# Mutations at the interface of a minibinder and a plant kinase domain

The target was a rosid protein containing a serine-threonine/tyrosine-protein kinase catalytic domain, and the sequence used may represent one domain of it. Its site was a largely helical, hydrophobic surface that also carried polar and charged residues.

Target sequence: MQVTEKCDVFSFGVLALELISGAYPGEFLSNLSIVTAESIPLNNVLDQRLSPPPPEVVNKLVLILKLAVSCLDNNPKSRPTMHTVSQLVFDL

Starting 64-residue minibinder: PLSEKFIEVIIRILKILAKSKGIDIPEEKYEQIDKEMREAAAKGKDGEATAKEFAKVIARVLRQ

Co-folded model of the target and the binder:
């Protein structure tokens, strides 16, 4: 049960990063394994076609990015539950 | 099967992403994505395969 939940959380992290980056998650994830979320410029992750988002939206995207990275932790015990993920996202 | 919370959180993220891009996506598209993701989740046997189907649904509906 908890093992299945942690696998579901990992799949969520992959999908979330795919949506944010607009790129293949495999290549993006390889770069993340070398670099922390703090060293990834948000502008390199977001589509640059449009005007900069409002600061409150930027903050939400940074938090979602950090959450997605934690969902992709190679150690399943370090990953949040889907309950925790839901609480964090809907509190934004 | 992926939890209902998974789907709800994805829809929330899509709305945040649309706002960040300055794109106004009609609510009926979010409803279509929600419906199709729930249908895929009901048929899915493992979470990874189901999440890949979610990505396909989202891309297809938003391209329309």
């Amino acid at each position: 049960m908890q093992v299945t939940e942690k696998c579901d959380v990992f799949s969520f992290g992959v999908l979330a990063l795919e949506l944010i980056s607009g790129a293949y998650p495999g290549e993006f994830l390889s770069n993340l394994s070398i670099v922390t979320a703090e060293s990834i410029p948000l502008n390199n992750v977001l589509d640059q076609r449009l005007s900069p988002p409002p600061p409150e939206v930027v903050n939400k995207l940074v938090l979602i990015l950090k959450l997605a990275v934690s969902c992709l932790d190679n150690n399943p015990k370090s990953r949040p539950t889907m309950h925790t993920v839901s609480q964090l996202v809907f509190d934004l | 099967p992926l939890s209902e919370k998974f789907i709800e959180v994805i829809i929330r993220i899509l709305k945040i992403l649309a706002k960040s891009k300055g794109i106004d996506i009609p609510e009926e598209k979010y409803e279509q994505i929600d419906k199709e993701m729930r249908e895929a989740a009901a048929k899915g046997k493992d979470g990874e395969a189901t999440a890949k189907e979610f990505a396909k649904v989202i891309a297809r509906v938003l391209r329309q």

All structures and outcomes here were computed rather than measured, and real binding may differ. Each step applied one or more mutations to the best design so far and was compared with it.

## Helix 1 and the adjoining face of helix 3

If tested, the step 1 mutation I16R would be expected to fall far behind the starting design. Binder Ile16, in helix 1, had rested against target Leu61 and Ile64, whereas the variant could not be placed reliably. A charged side chain probably suited these aliphatic neighbours poorly.

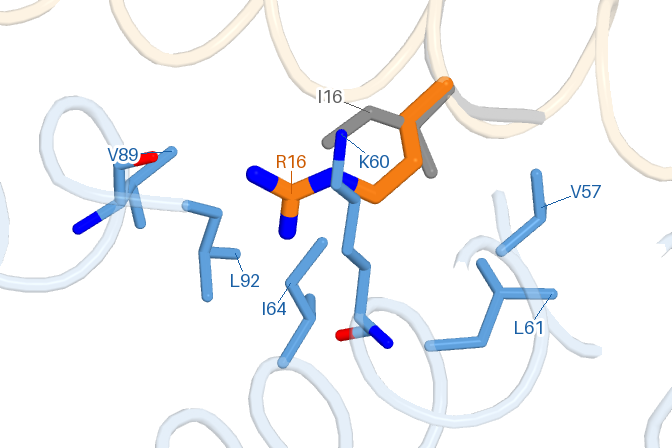
I16R laid onto the earlier pose near target Leu61 and Ile64, with the old side chain gray, the new one orange and target residues blue. In every panel, a dashed line is a polar contact in that particular model; the description keeps to bonds found in a majority of the models.

With L2H/K21F in step 2, the predicted association deteriorated sharply. In helix 1, binder Leu2 had only grazed target Asp8, and binder Lys21 had lain against target Leu50. No dependable complex emerged, so neither the cause nor the responsible mutation could be identified.

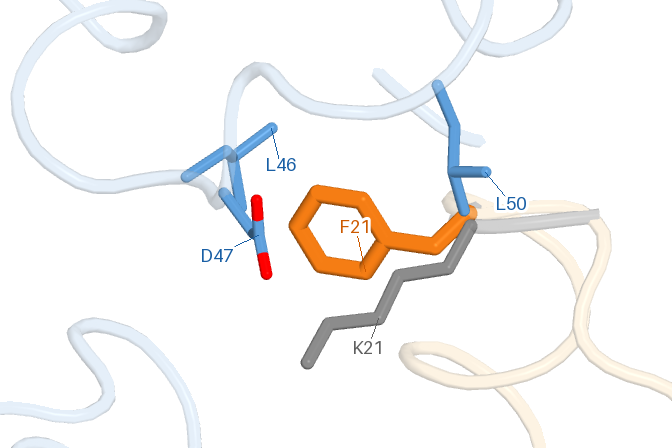
K21F laid onto the earlier pose beside target Leu46, Asp47 and Leu50.

The E8Y/I13W change in step 3 seemed to hurt modelled binding badly. On helix 1, binder Glu8 had contacted target Phe90, and binder Ile13 had met target Phe12 and Ile64. The variant's placement was uncertain. Tryptophan may have been too bulky for this spot, although its effect was not separated from that of the tyrosine.

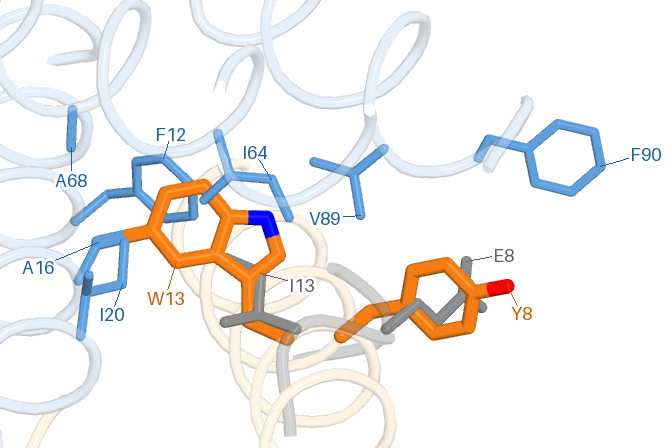
E8Y/I13W with target Phe12, Ile64 and Phe90.

With K5R/A51L in step 4, predicted binding weakened greatly. Binder Lys5 in helix 1 had leaned on target Ser86, while binder Ala51 in helix 3 had brushed target Ser11 and Leu15. Both replacements were larger, so crowding was possible, but there was no trustworthy pose to confirm it.

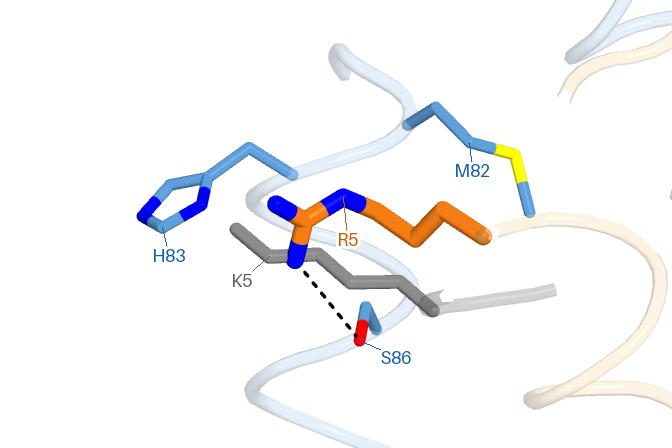
K5R beside target Met82, His83 and Ser86.

In step 5, F6I/L14N in the binder's first helix weakened predicted binding. The ring of binder Phe6 had covered target Ser11, Phe12 and Leu15, whereas isoleucine met target Asp8 and Met82 instead. Binder Leu14 had packed against target Leu19, which asparagine hardly reached. New contacts elsewhere, with target Ser11, Ala23 and Tyr24, apparently did not offset the lost hydrophobic packing.

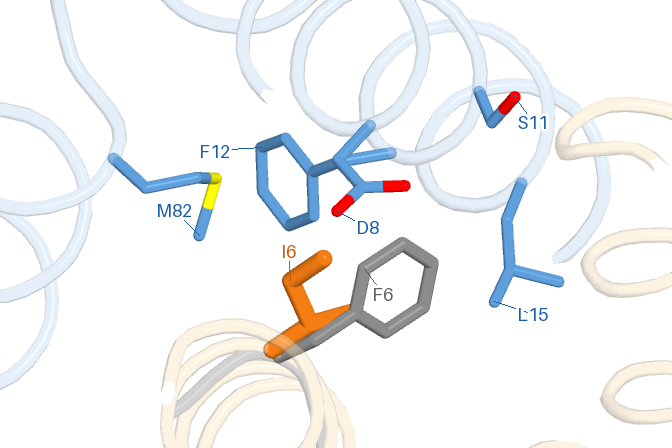
F6I among target Asp8, Ser11, Phe12, Leu15 and Met82.

According to the prediction for step 6, F6I/G47F might render the binder far less potent. It again removed the ring beside target Phe12 and Leu15, and it added bulk in helix 3, where binder Gly47 had skimmed target Asp8 and Ser11. No convincing pose resulted. Phenylalanine may have fitted that polar patch badly, but neither mutation was tried alone.

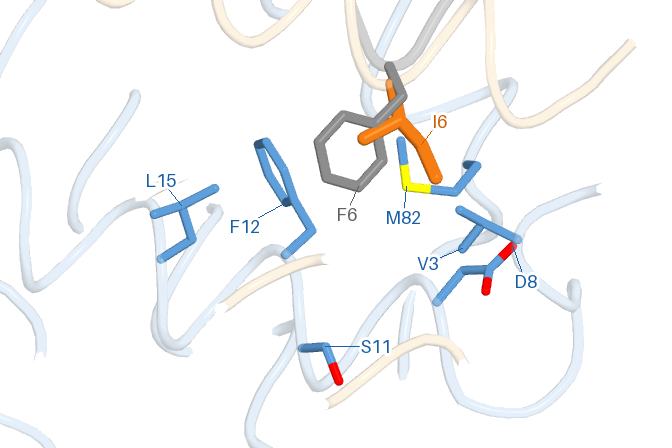
F6I with target Val3, Phe12, Leu15 and Met82.

## The middle of helix 1

Were I13L/L17I from step 7 tested, it would be expected to trail far behind the starting design, still the best so far. Binder Leu13 kept the contacts with target Phe12 and Ile64 and added target Ala16, while binder Ile17 still met target Leu19 and Ile20. However, binder Phe6 lost target Leu15, and binder Ile10 lost target Leu19. The altered branching may have disturbed packing along the helix, even though side-chain size was unchanged.

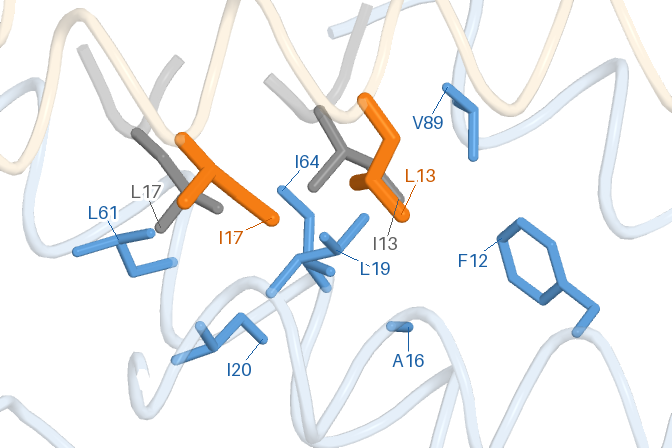
I13L/L17I facing target Phe12, Ala16, Leu19, Ile20 and Ile64.

With I13V in step 8, the modelled association seemed to hold. Valine retained the contacts with target Phe12 and Ile64, while binder Phe6 gained target Asp8 and binder Ser20 gained target Leu61. Like isoleucine, valine branches next to the backbone, which may explain why it was tolerated. It offered no clear gain and was not kept.

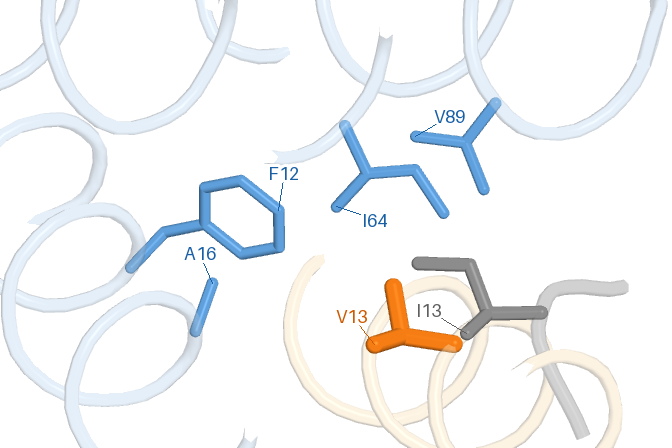
I13V near target Phe12, Ala16, Ile64 and Val89.

The I10L/I13Q change in step 9 appeared to do considerable harm to predicted binding. Binder Ile10 had nestled among target Phe12, Leu15 and Leu19, one turn from binder Ile13. The variant had no well-defined placement. A polar amide facing target Phe12 and Ile64 was a plausible cause, though the leucine could have contributed.

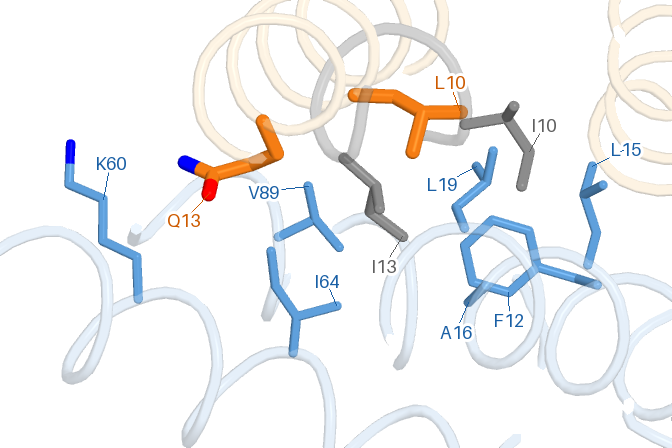
I10L/I13Q with target Phe12, Leu15, Leu19 and Ile64.

## The flank facing the target's C-terminal helix

With K5L in step 10, predicted binding improved. Binder Leu5 preserved the lysine's contact with target Ser86 and also reached target Met82, whose nonpolar side chain probably made a good partner for leucine. This variant became the best design so far.

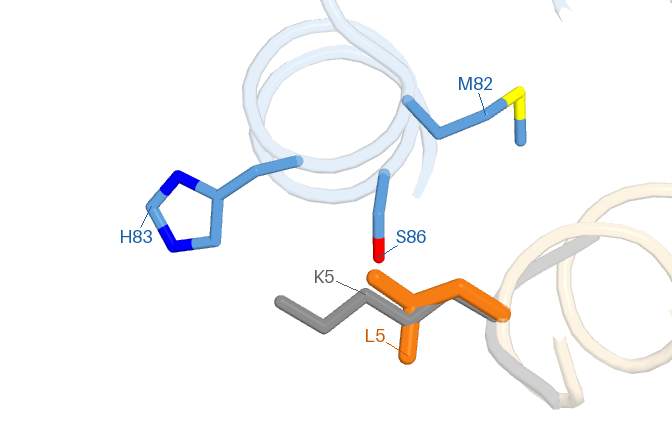
K5L beside target Met82, His83 and Ser86.

In step 11, R12K in the binder left computed binding about as it was. Binder Arg12 had touched target Val89 and Phe90 and hydrogen-bonded to the backbone of target Leu92, but it sat near the like charge of target Lys60. Lysine kept the packing and lost both the bond and the close approach of charges, effects that may have cancelled. Arginine was retained.

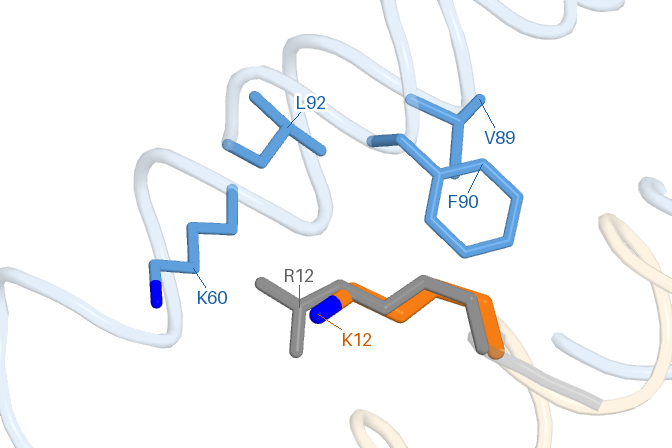
R12K with target Lys60, Val89, Phe90 and Leu92.

The prediction for step 12 suggested that V9S might make the binder more potent. Binder Val9 had contacted target Phe12, Ser86, Val89 and Phe90, of which serine kept only Phe12 and Val89. Binder Ile13 gained target Val89, and binder Glu8 lost target Phe90. These contacts did not readily explain the gain, although a smaller residue may have let the helix settle better. V9S was carried forward with K5L.

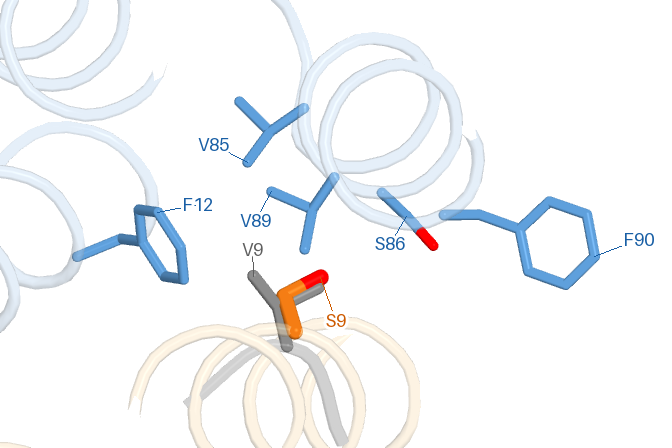
V9S among target Phe12, Ser86, Val89 and Phe90.

## The edge at the target's N-terminal loop

If tested, L2N/G47R from step 13 would be expected to come out ahead of the best design so far. Binder Leu2 had by then rested on target Glu5, whereas asparagine hydrogen-bonded to that residue and touched target Met82. In place of glycine's marginal contacts, binder Arg47 lay along target Glu5, Lys6 and Asp8 and formed a salt bridge with the aspartate.

Binder Ser3 and Phe6 also gained target Cys7, and the backbone of binder Gly44 hydrogen-bonded to target Lys6, while binder Ile13 lost target Val89. Polar partners probably suited this charged loop. Both mutations were kept, and their separate contributions remained unknown.

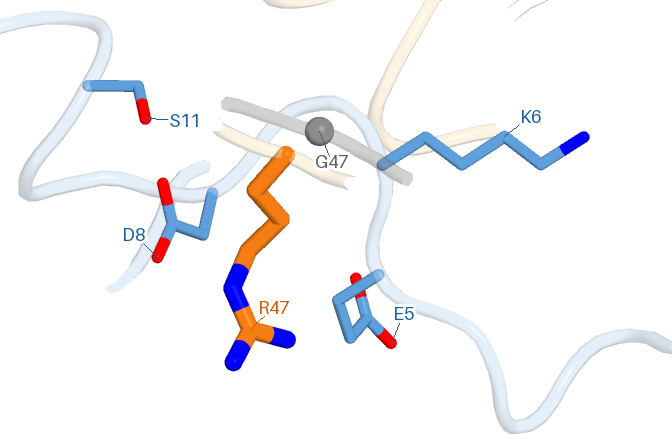
G47R beside target Glu5, Lys6, Asp8 and Ser11.

## The centre and rim of the helix 1 face

With I13N in step 14, the predicted association deteriorated severely. Binder Ile13 had packed against target Phe12 and Ile64, and the variant could not be positioned with confidence. Because the smaller valine had been tolerated, polarity or shape was a likelier cause than lost volume. Burying an amide without hydrogen-bond partners is generally costly.

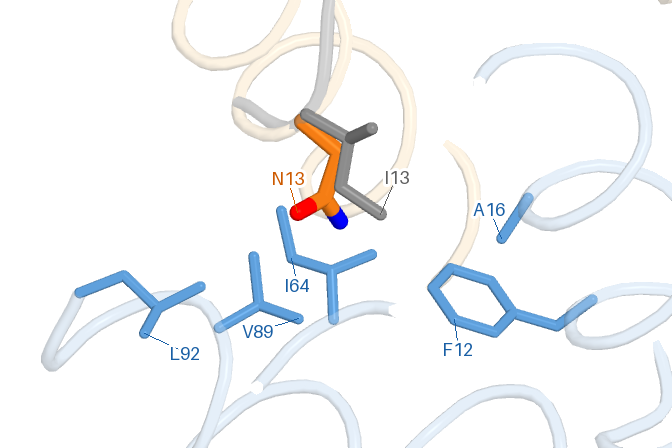
I13N laid onto the earlier pose near target Phe12 and Ile64.

The R12K/K19E change in step 15 seemed to make little difference to modelled binding. Binder Lys12 touched target Val89 and Leu92, without arginine's hydrogen bond or its proximity to target Lys60. Binder position 19 contacted target Val57 with either charge, suggesting that the sign mattered little there. The pair was not adopted.

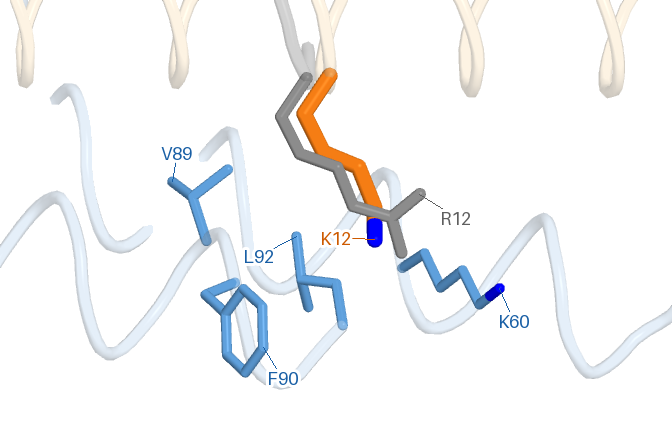
R12K near target Lys60, Val89 and Leu92.

With S9D in step 16, computed binding weakened drastically. Binder Asp9 kept serine's contacts with target Phe12 and Val89 and added a hydrogen bond to target Ser86, but the pose shifted. Binder Arg12 gained target Phe90, while binder Asn2 lost target Glu5 and Met82, and binder Ser3 lost target Cys7. A carboxylate beside hydrophobic residues probably cost more than the new bond returned.

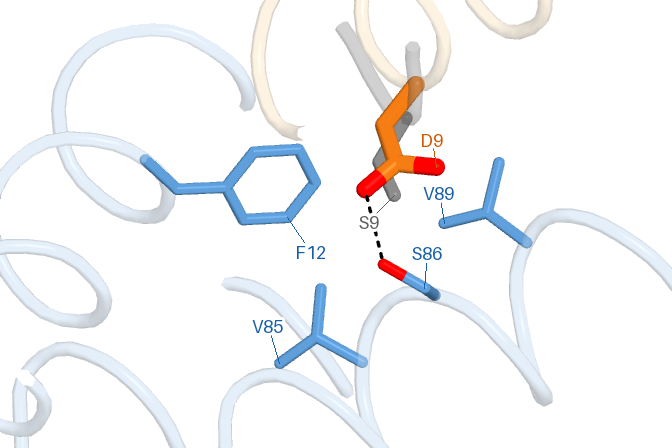
S9D among target Phe12, Val85, Ser86 and Val89.

In step 17, R12K alone in the binder left predicted binding essentially unchanged. Lysine kept the contact with target Val89 but neither bonded to the backbone of target Leu92 nor approached target Lys60. This resembled the trade in step 11, and arginine stayed.

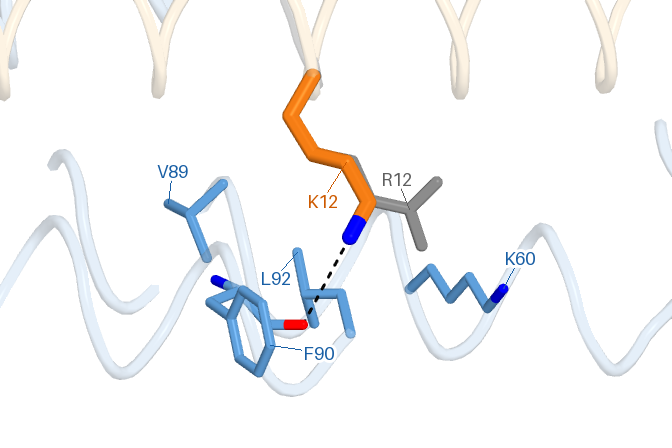
R12K alongside target Lys60, Val89, Phe90 and Leu92.

## The whole interface

The best design overall carried L2N/K5L/V9S/G47R. It had a confidently modelled interface and was predicted to bind far better than the starting design.

Final sequence: PNSELFIESIIRILKILAKSKGIDIPEEKYEQIDKEMREAAAKGKDREATAKEFAKVIARVLRQ

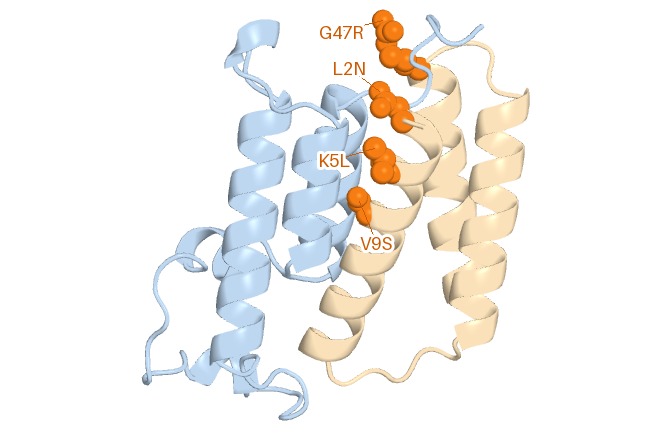
The final complex, with the target pale blue, the binder pale orange and the L2N/K5L/V9S/G47R side chains as orange spheres.

The predictions favored a hydrophobic stripe of binder Phe6, Ile10, Ile13, Leu14, Ile16 and Leu17, supported by binder Phe54 and Ile58, over target Phe12, Leu15, Leu19, Ile20 and Ile64. Binder position 13 did best with isoleucine or valine. Around this core, they favored leucine at binder position 5, a small neutral serine at 9, and the combination of binder Asn2 and Arg47 opposite target Glu5 and Asp8. Binder position 12 accepted arginine or lysine, and position 19 appeared to tolerate either charge.

The clearest features to avoid were polar or charged side chains against hydrophobic parts of the target, as with binder Asp9, Asn13 and Arg16. Replacing binder Phe6, or enlarging or rebranching the stripe's residues, was also disfavored in the predictions, although that evidence came only from paired mutations.